# Replacements in a minibinder against an Emiliania huxleyi receptor L-domain protein

The target is the receptor L-domain domain-containing protein of Emiliania huxleyi, possibly one domain of it.

Target: MQVRGNTNLASLAMPNLSDLYGYIDVHNNAKLASLTMNNLFLVDGGIISVLDNPNLASLTMPSLGGGSWWNIIVDPKPATCNVGLYTC

Starting minibinder: MKKIVKFIMEVNRSELTDEEIKDLAEEALIEMLKREKIKAEDPRKKLELRLIISEDDYSLIQGKIPVIEEGKEKILPVDFAIEPNKVRIFYN

Co-folded model of the target and the binder:
């Protein structure tokens, strides 16, 4: 799943997503201020990339805790970055 | 804490095959290992790469490589964001 190049998107939430078998790429969204996936637990064999969202203030994935050979990459790092057991 | 290593370079993705973009990622990784003084035995053979996203102006590559840290071998996850004017490598 990609969320890319949106000039007006201010917030994005996926409250029902719990298992990811692939990738989430949130990239180059000029006005995106908040990104939330409160129930995301399992990421299996994939990557979460949150890149070049210059106004992102909050990234919240508090339930991240499972999966094999996956990673989360964030640049620039928002002031609030809660990614569960992992590191922004 | 995640670390980011950046290389300023020109990448014309439309002129490269999937294997050539992976070769570029490998070369950037070899240079990152030198710059960051990370020890790895035979890194070109042992690097594993998966091309996750491949678009004309953006490639995302997931990787892993065995490294030697404090006398112990461990698997280092390395991820690559490749754009027309830069390559970023993310690692812990």

Every structure and outcome here is computed, not measured.

## M to S at position 1, E to Q at position 48, Q to L at position 62

The starting binder is the reference. Its M1 grazes target T87, and its E48 grazes target W69. Its Q62 rests on target W69 and hydrogen-bonds to the backbone there and at G46. Is this mutant beneficial, detrimental or neutral?

Prediction: Strongly detrimental. No reliable pose emerges. Leucine cannot make glutamine's side-chain hydrogen bonds, but no single replacement can be blamed.

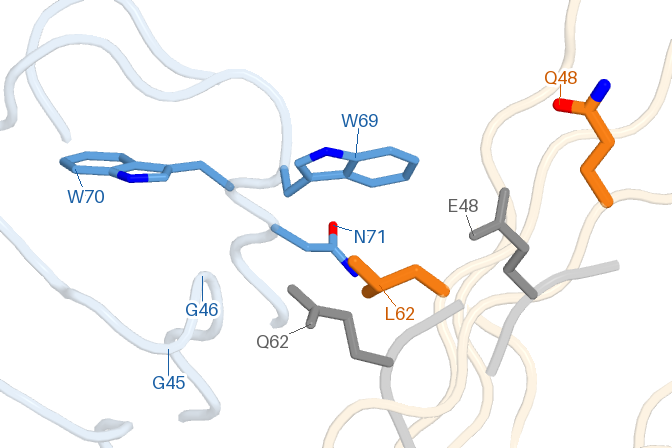
Binder Q to L at position 62 and E to Q at position 48 near target G46 and W69, with old side chains gray, new ones orange and target residues blue. Only one of the repeated predictions is pictured each time, with dashes for its possible hydrogen bonds; the discussion ignores those that don't recur across predictions.

## Y to H at position 58, D to A at position 79, F to E at position 90

Binder Y58 hydrogen-bonds to target D25 and contacts H27 and L51. Binder D79 hydrogen-bonds to target N71 and touches I47 and I73, while binder F90 covers target L51, I73 and D75. What affinity change is expected?

Prediction: A large decrease. The placement becomes uncertain. Two aromatic contacts are disturbed, and glutamate probably suits neither the hydrophobic patch nor acidic target D75.

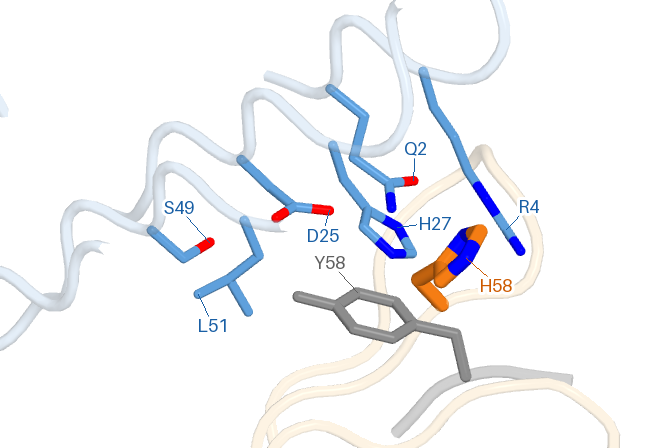
Binder Y to H at position 58, overlaid on the earlier pose near target D25, H27 and L51.

## I to Y at position 52, K to L at position 64, E to R at position 83

Binder I52 sits against target Y23 and I47, binder K64 lies on target W69, and binder E83 is near the like-charged target D52. Is the effect on affinity positive, negative or null?

Prediction: Strongly negative. The model finds no dependable arrangement. Arginine should complement target D52, but tyrosine's bulk or the lost lysine may outweigh any benefit.

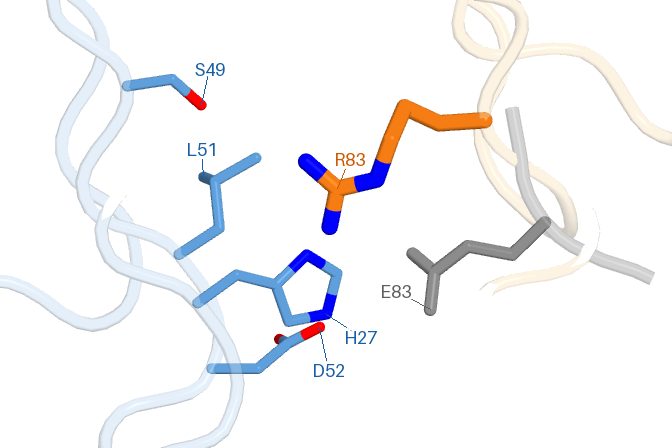
Binder E to R at position 83, near target L51 and D52.

## L to R at position 60, G to A at position 63, K to Y at position 86

Binder L60, on strand 3, contacts target I47 and S49. Binder G63 and K86 only brush target W69 and D52, respectively. Does this mutant bind more strongly or weakly than the reference?

Prediction: More weakly. Binder R60 gains a salt bridge to target D25 and a hydrogen bond to S49, while binder A63 and Y86 contribute little contact. However, binder Y58 leaves target L51, and binder Q62 loses its hydrogen bond to target W69. The new polar contacts may not repay the disturbed packing.

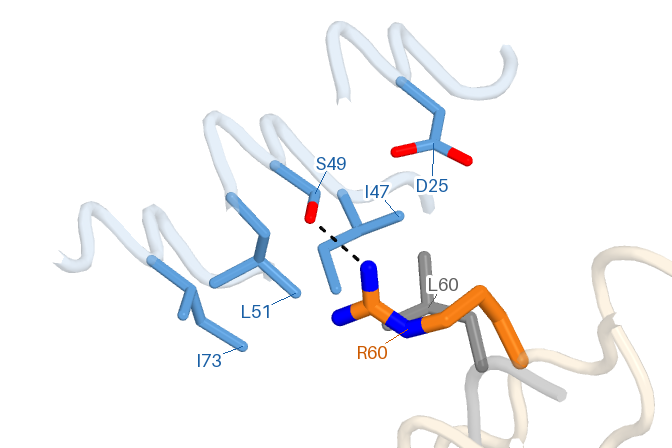
Binder L to R at position 60, near target D25, I47 and S49.

## K to S at position 2, Q to L at position 62, K to H at position 86

Binder K2, in the N-terminal loop, hydrogen-bonds to target N71 and the I72 backbone and touches T87 and C88. Binder Q62 holds target G46 and W69, and binder K86 skims target D52. Is binding lost?

Prediction: Yes, it declines sharply. No pose is trustworthy. Serine probably lacks lysine's reach, though its effect is not isolated.

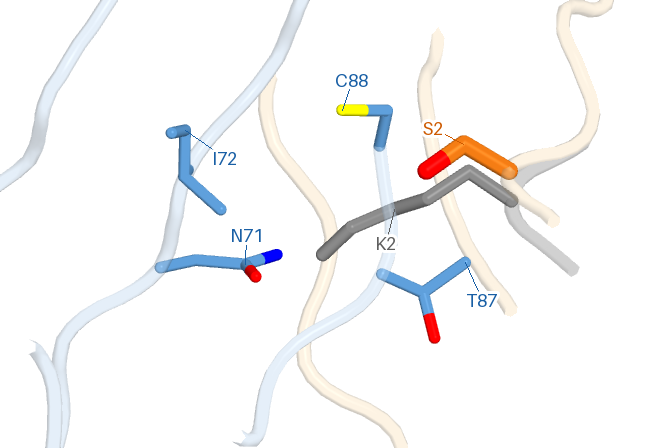
Binder K to S at position 2, overlaid on the earlier pose near target N71, I72 and T87.

## K to H at position 6, F to M at position 90

Binder K6, on strand 1, forms a salt bridge with target D75. Binder F90, on strand 5, spans target L51, I73 and D75. In short, what is the expected effect on binding?

Prediction: Greatly diminished binding. Binder H6 hardly reaches target D75, and binder M90 keeps only target I73. Histidine is short and mostly uncharged, and methionine lacks a broad ring, so both may weaken this patch.

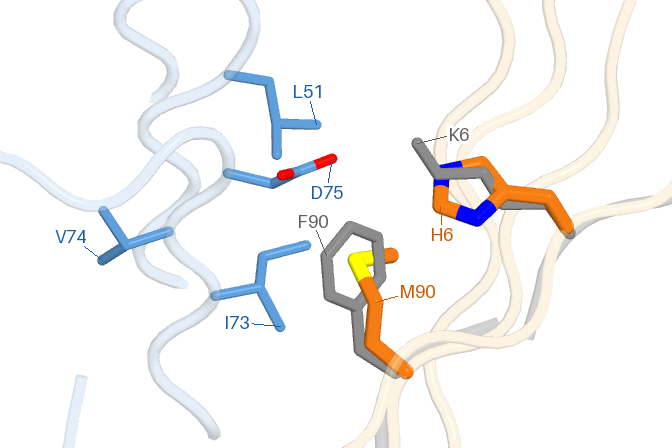
Binder F to M at position 90 and K to H at position 6, near target L51, I73 and D75.

## M to S at position 1, K to E at position 2

Binder M1 has only a glancing contact with target T87, whereas binder K2 engages target N71, I72, T87 and C88. Which label fits: beneficial, detrimental or neutral?

Prediction: Beneficial, and this mutant becomes the reference. Binder S1 makes backbone hydrogen bonds with target I72, T87 and K77 and touches I73. Binder E2 keeps only target T87, and binder R50 leaves target W69. The pair may let the terminus settle closer, exchanging side-chain bonds for backbone ones.

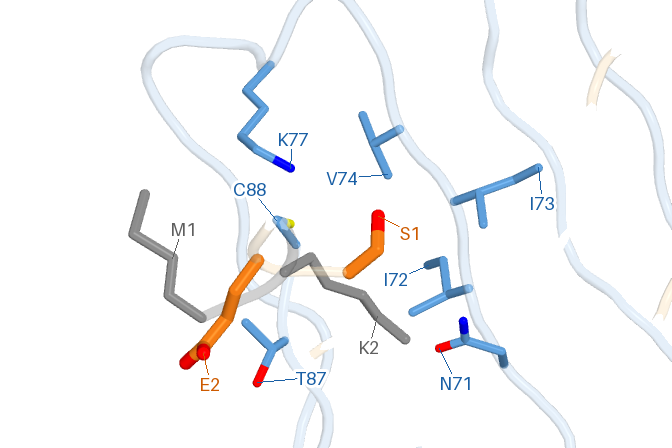
Binder M to S at position 1 and K to E at position 2, with the old binder overlaid on the new pose near target I72, K77 and T87.

## E to A at position 2, E to N at position 55

Binder E2 rests on target T87, and binder E55, on strand 2, pairs with target R4. How is affinity expected to change?

Prediction: It falls steeply. The complex cannot be placed reliably. Neutral asparagine cannot keep the salt bridge, a plausible cost, although position 2 also loses its charge.

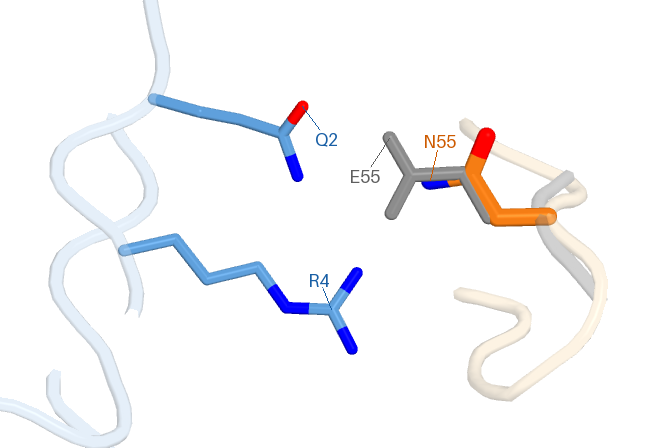
Binder E to N at position 55, overlaid on the earlier pose near target Q2 and R4.

## D to W at position 57, K to I at position 64, P to Y at position 77

Binder D57, in a loop, also forms a salt bridge with target R4. Binder K64 contacts target W69, and binder P77 has no lasting target contact. Is the effect positive, negative or null?

Prediction: Very negative. No convincing pose results. Tryptophan removes a charge partner for target R4, and the other replacements may add to the damage.

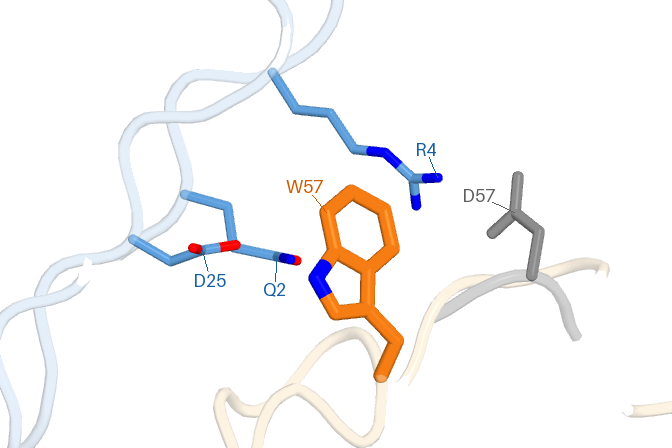
Binder D to W at position 57, overlaid on the earlier pose near target R4.

## S to D at position 1, I to F at position 52

Binder S1 is held by backbone bonds to target I72, K77 and T87. Binder I52 leans on target Y23. Is this mutant a stronger or weaker binder than the reference?

Prediction: Much weaker. Its position is unresolved. Aspartate may disturb the terminus, or phenylalanine may crowd target Y23, as tyrosine may have done.

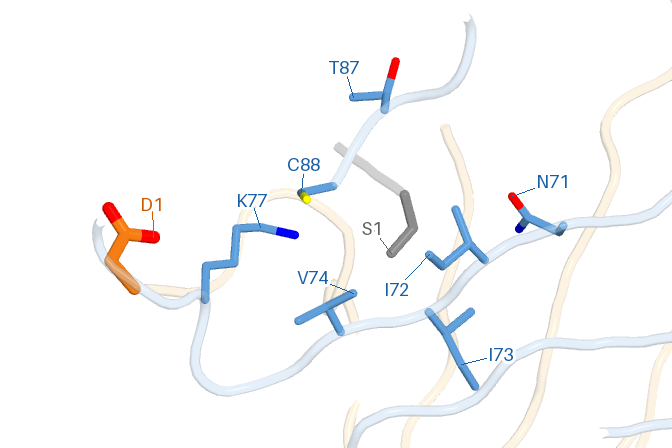
Binder S to D at position 1, overlaid on the earlier pose near target I72, K77 and T87.

## E to N at position 2, L to M at position 60, K to F at position 64

Binder E2 touches target T87, binder L60 meets target I47 and S49, and binder K64 lies along target W69. Does binding suffer?

Prediction: Yes, severely. Binder F64 still contacts target W69, but binder N2 only skims target T87 and binder M60 keeps just target I47. Hydrogen bonds from binder R50 to target G45 and binder Y58 to target D25 disappear, suggesting a wider loosening.

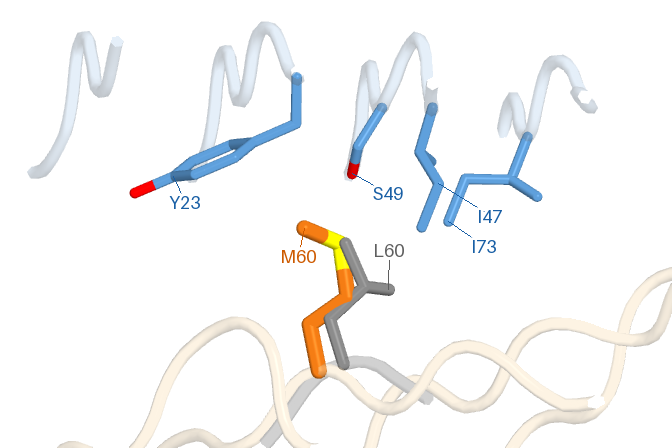
Binder L to M at position 60, near target I47 and S49.

## E to D at position 2, P to A at position 77

Binder E2 contacts target T87, while binder P77, on strand 4, makes no steady target contact. Briefly, what should happen to binding?

Prediction: It is greatly reduced. No pose is dependable, and the contacts hardly explain why. Aspartate's shorter reach or the loss of proline's rigidity could matter.

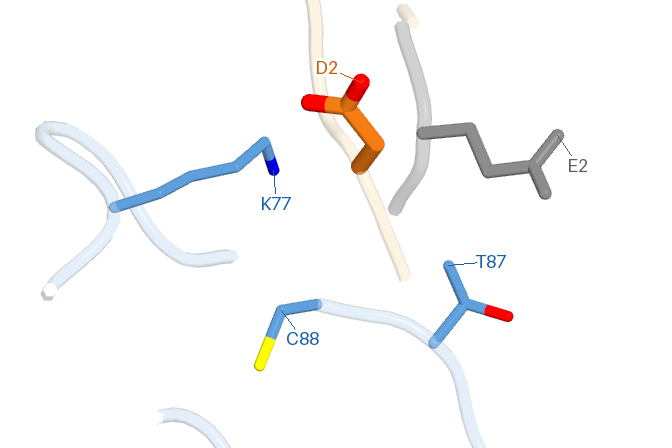
Binder E to D at position 2, overlaid on the earlier pose near target K77 and T87.

## I to V at position 53, L to Y at position 60

Binder I53, on strand 2, nestles against target Q2, Y23 and D25. Binder L60 sits on target I47 and S49. Is this pair beneficial, detrimental or neutral?

Prediction: Highly detrimental. The docking becomes uncertain. Valine may underfill one site while tyrosine overfills the other.

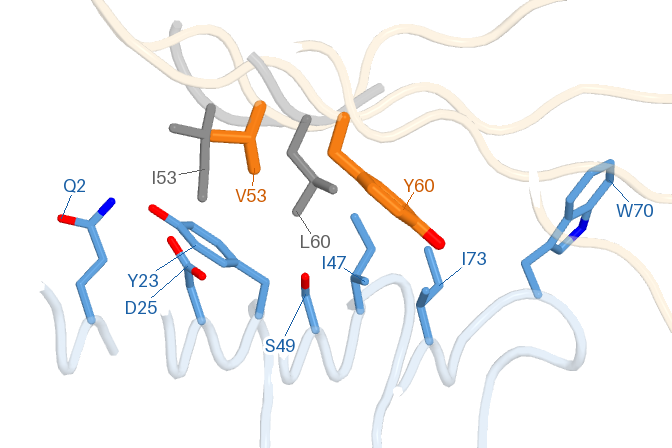
Binder L to Y at position 60 and I to V at position 53, near target Y23, D25, I47 and S49.

## K to R at position 6, I to V at position 21, Q to L at position 62

In the current reference, neither binder K6 nor the helix residue I21 touches the target steadily. Binder Q62 hydrogen-bonds to the target G46 backbone and rests on W69. What is the expected affinity change?

Prediction: An increase, and this mutant becomes the reference. Binder R6 forms a salt bridge with target D75, binder L62 fits against target I47, W69 and W70, and binder V21 makes no steady contact. Binder R50 regains target W69, though a few contacts lapse, including the bond from binder S1 to target I72. Arginine's reach and leucine's hydrophobicity plausibly help. Yet the same leucine appears in two mutants predicted to be much weaker, so any benefit may depend on the accompanying residues.

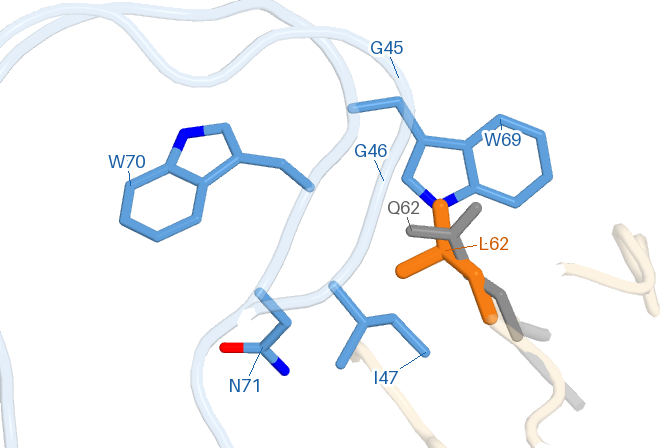
Binder Q to L at position 62, near target I47, W69 and W70.

## E to Q at position 2, F to P at position 90

Binder E2 now only grazes target K77 and T87. Binder F90 still covers target L51, I73 and D75. Is the effect on affinity positive, negative or null?

Prediction: Markedly negative. No credible pose remains. Proline removes the aromatic ring and lacks the backbone NH used in strand pairing, making it the likelier cause.

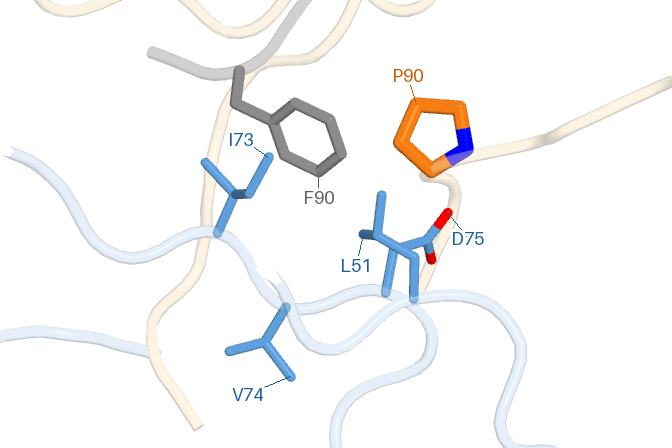
Binder F to P at position 90, overlaid on the earlier pose near target L51, I73 and D75.

## E to K at position 10, P to G at position 84

Binder E10 and P84 lie in loops, without steady target contacts. Is this mutant stronger or weaker than the reference?

Prediction: Far weaker. Neither new residue engages the target. Elsewhere, some packing is gained, but binder I53 leaves target Q2 and binder D57 loses its salt bridge to target R4. The cause is unclear, though altered charge or loop flexibility could act indirectly.

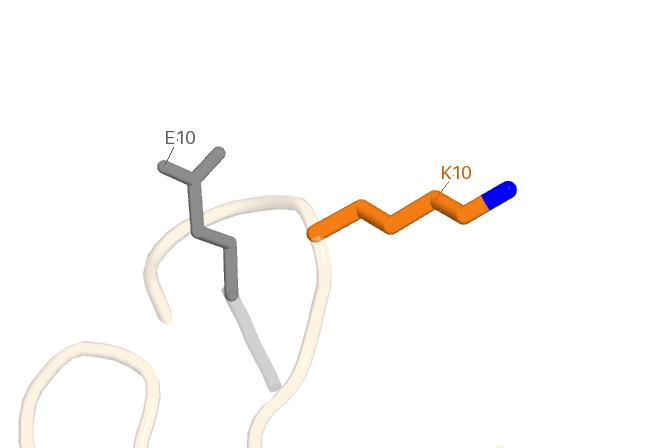
Binder E to K at position 10, with no target residue close enough to draw.

## I to M at position 53, R to A at position 88

Binder I53 contacts target Q2, Y23 and D25. Binder R88, on strand 5, forms salt bridges with target D52 and D75. Is binding lost?

Prediction: Yes, it drops sharply. The model cannot settle on a pose. Alanine leaves both salt bridges unmade, and methionine may fit less snugly than isoleucine.

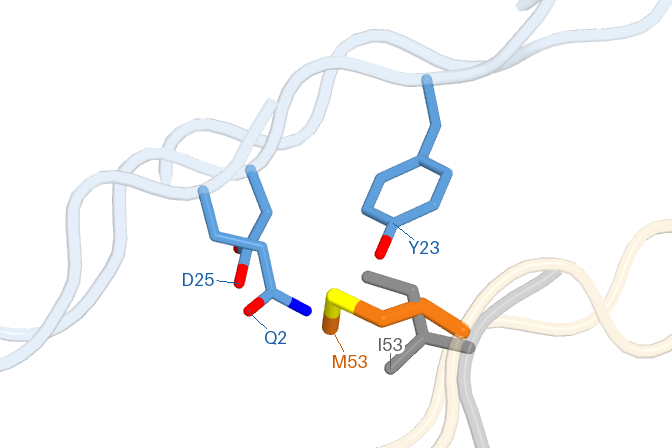
Binder I to M at position 53, overlaid for comparison near target Q2, Y23 and D25.

## The resulting design and what the target favors

The best design carries five replacements, leaving the binder with S1, E2, R6, V21 and L62. It is predicted to bind far better than the start, with a confidently modelled interface.

Final sequence: SEKIVRFIMEVNRSELTDEEVKDLAEEALIEMLKREKIKAEDPRKKLELRLIISEDDYSLILGKIPVIEEGKEKILPVDFAIEPNKVRIFYN

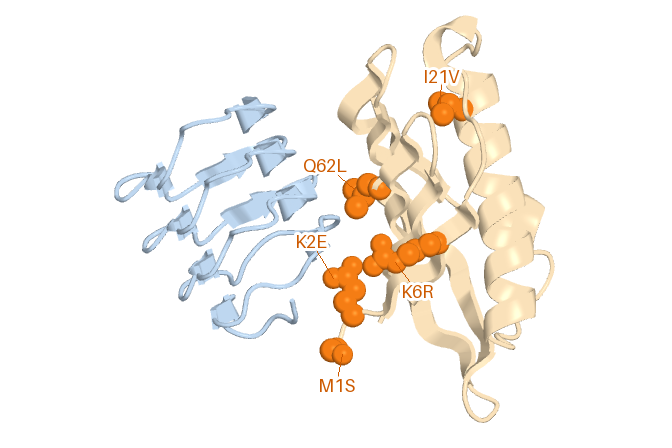
The final complex, with the target pale blue, the binder pale orange and side chains differing from the start as orange spheres.

The predictions favor a binder sheet that matches the target's hydrophobic patches and charges, although no replacement is tested alone. Binder I52 and I53 supply branched hydrophobic groups around target Y23, and binder L62 meets target I47, W69 and W70, with binder R50 and K64 also lying on that W69. Aromatic binder Y58 serves target D25 and H27, and binder F90 covers target L51 and I73.

Among polar contacts, they favor acidic binder E55 and D57 opposite target R4, basic binder R6 and R88 toward target D75 and D52, and binder D79 bonded to target N71. Binder S1 and E2 are favored as a pair, and leucine at position 60, though neither the terminus nor that leucine is a main contact in the final model.

The predictions argue against removing salt-bridge partners, placing aromatics at binder positions 52 or 60, or giving up the ring at position 90. Binder prolines 77 and 84 also deserve caution, since every mutant replacing one is predicted to bind much more weakly.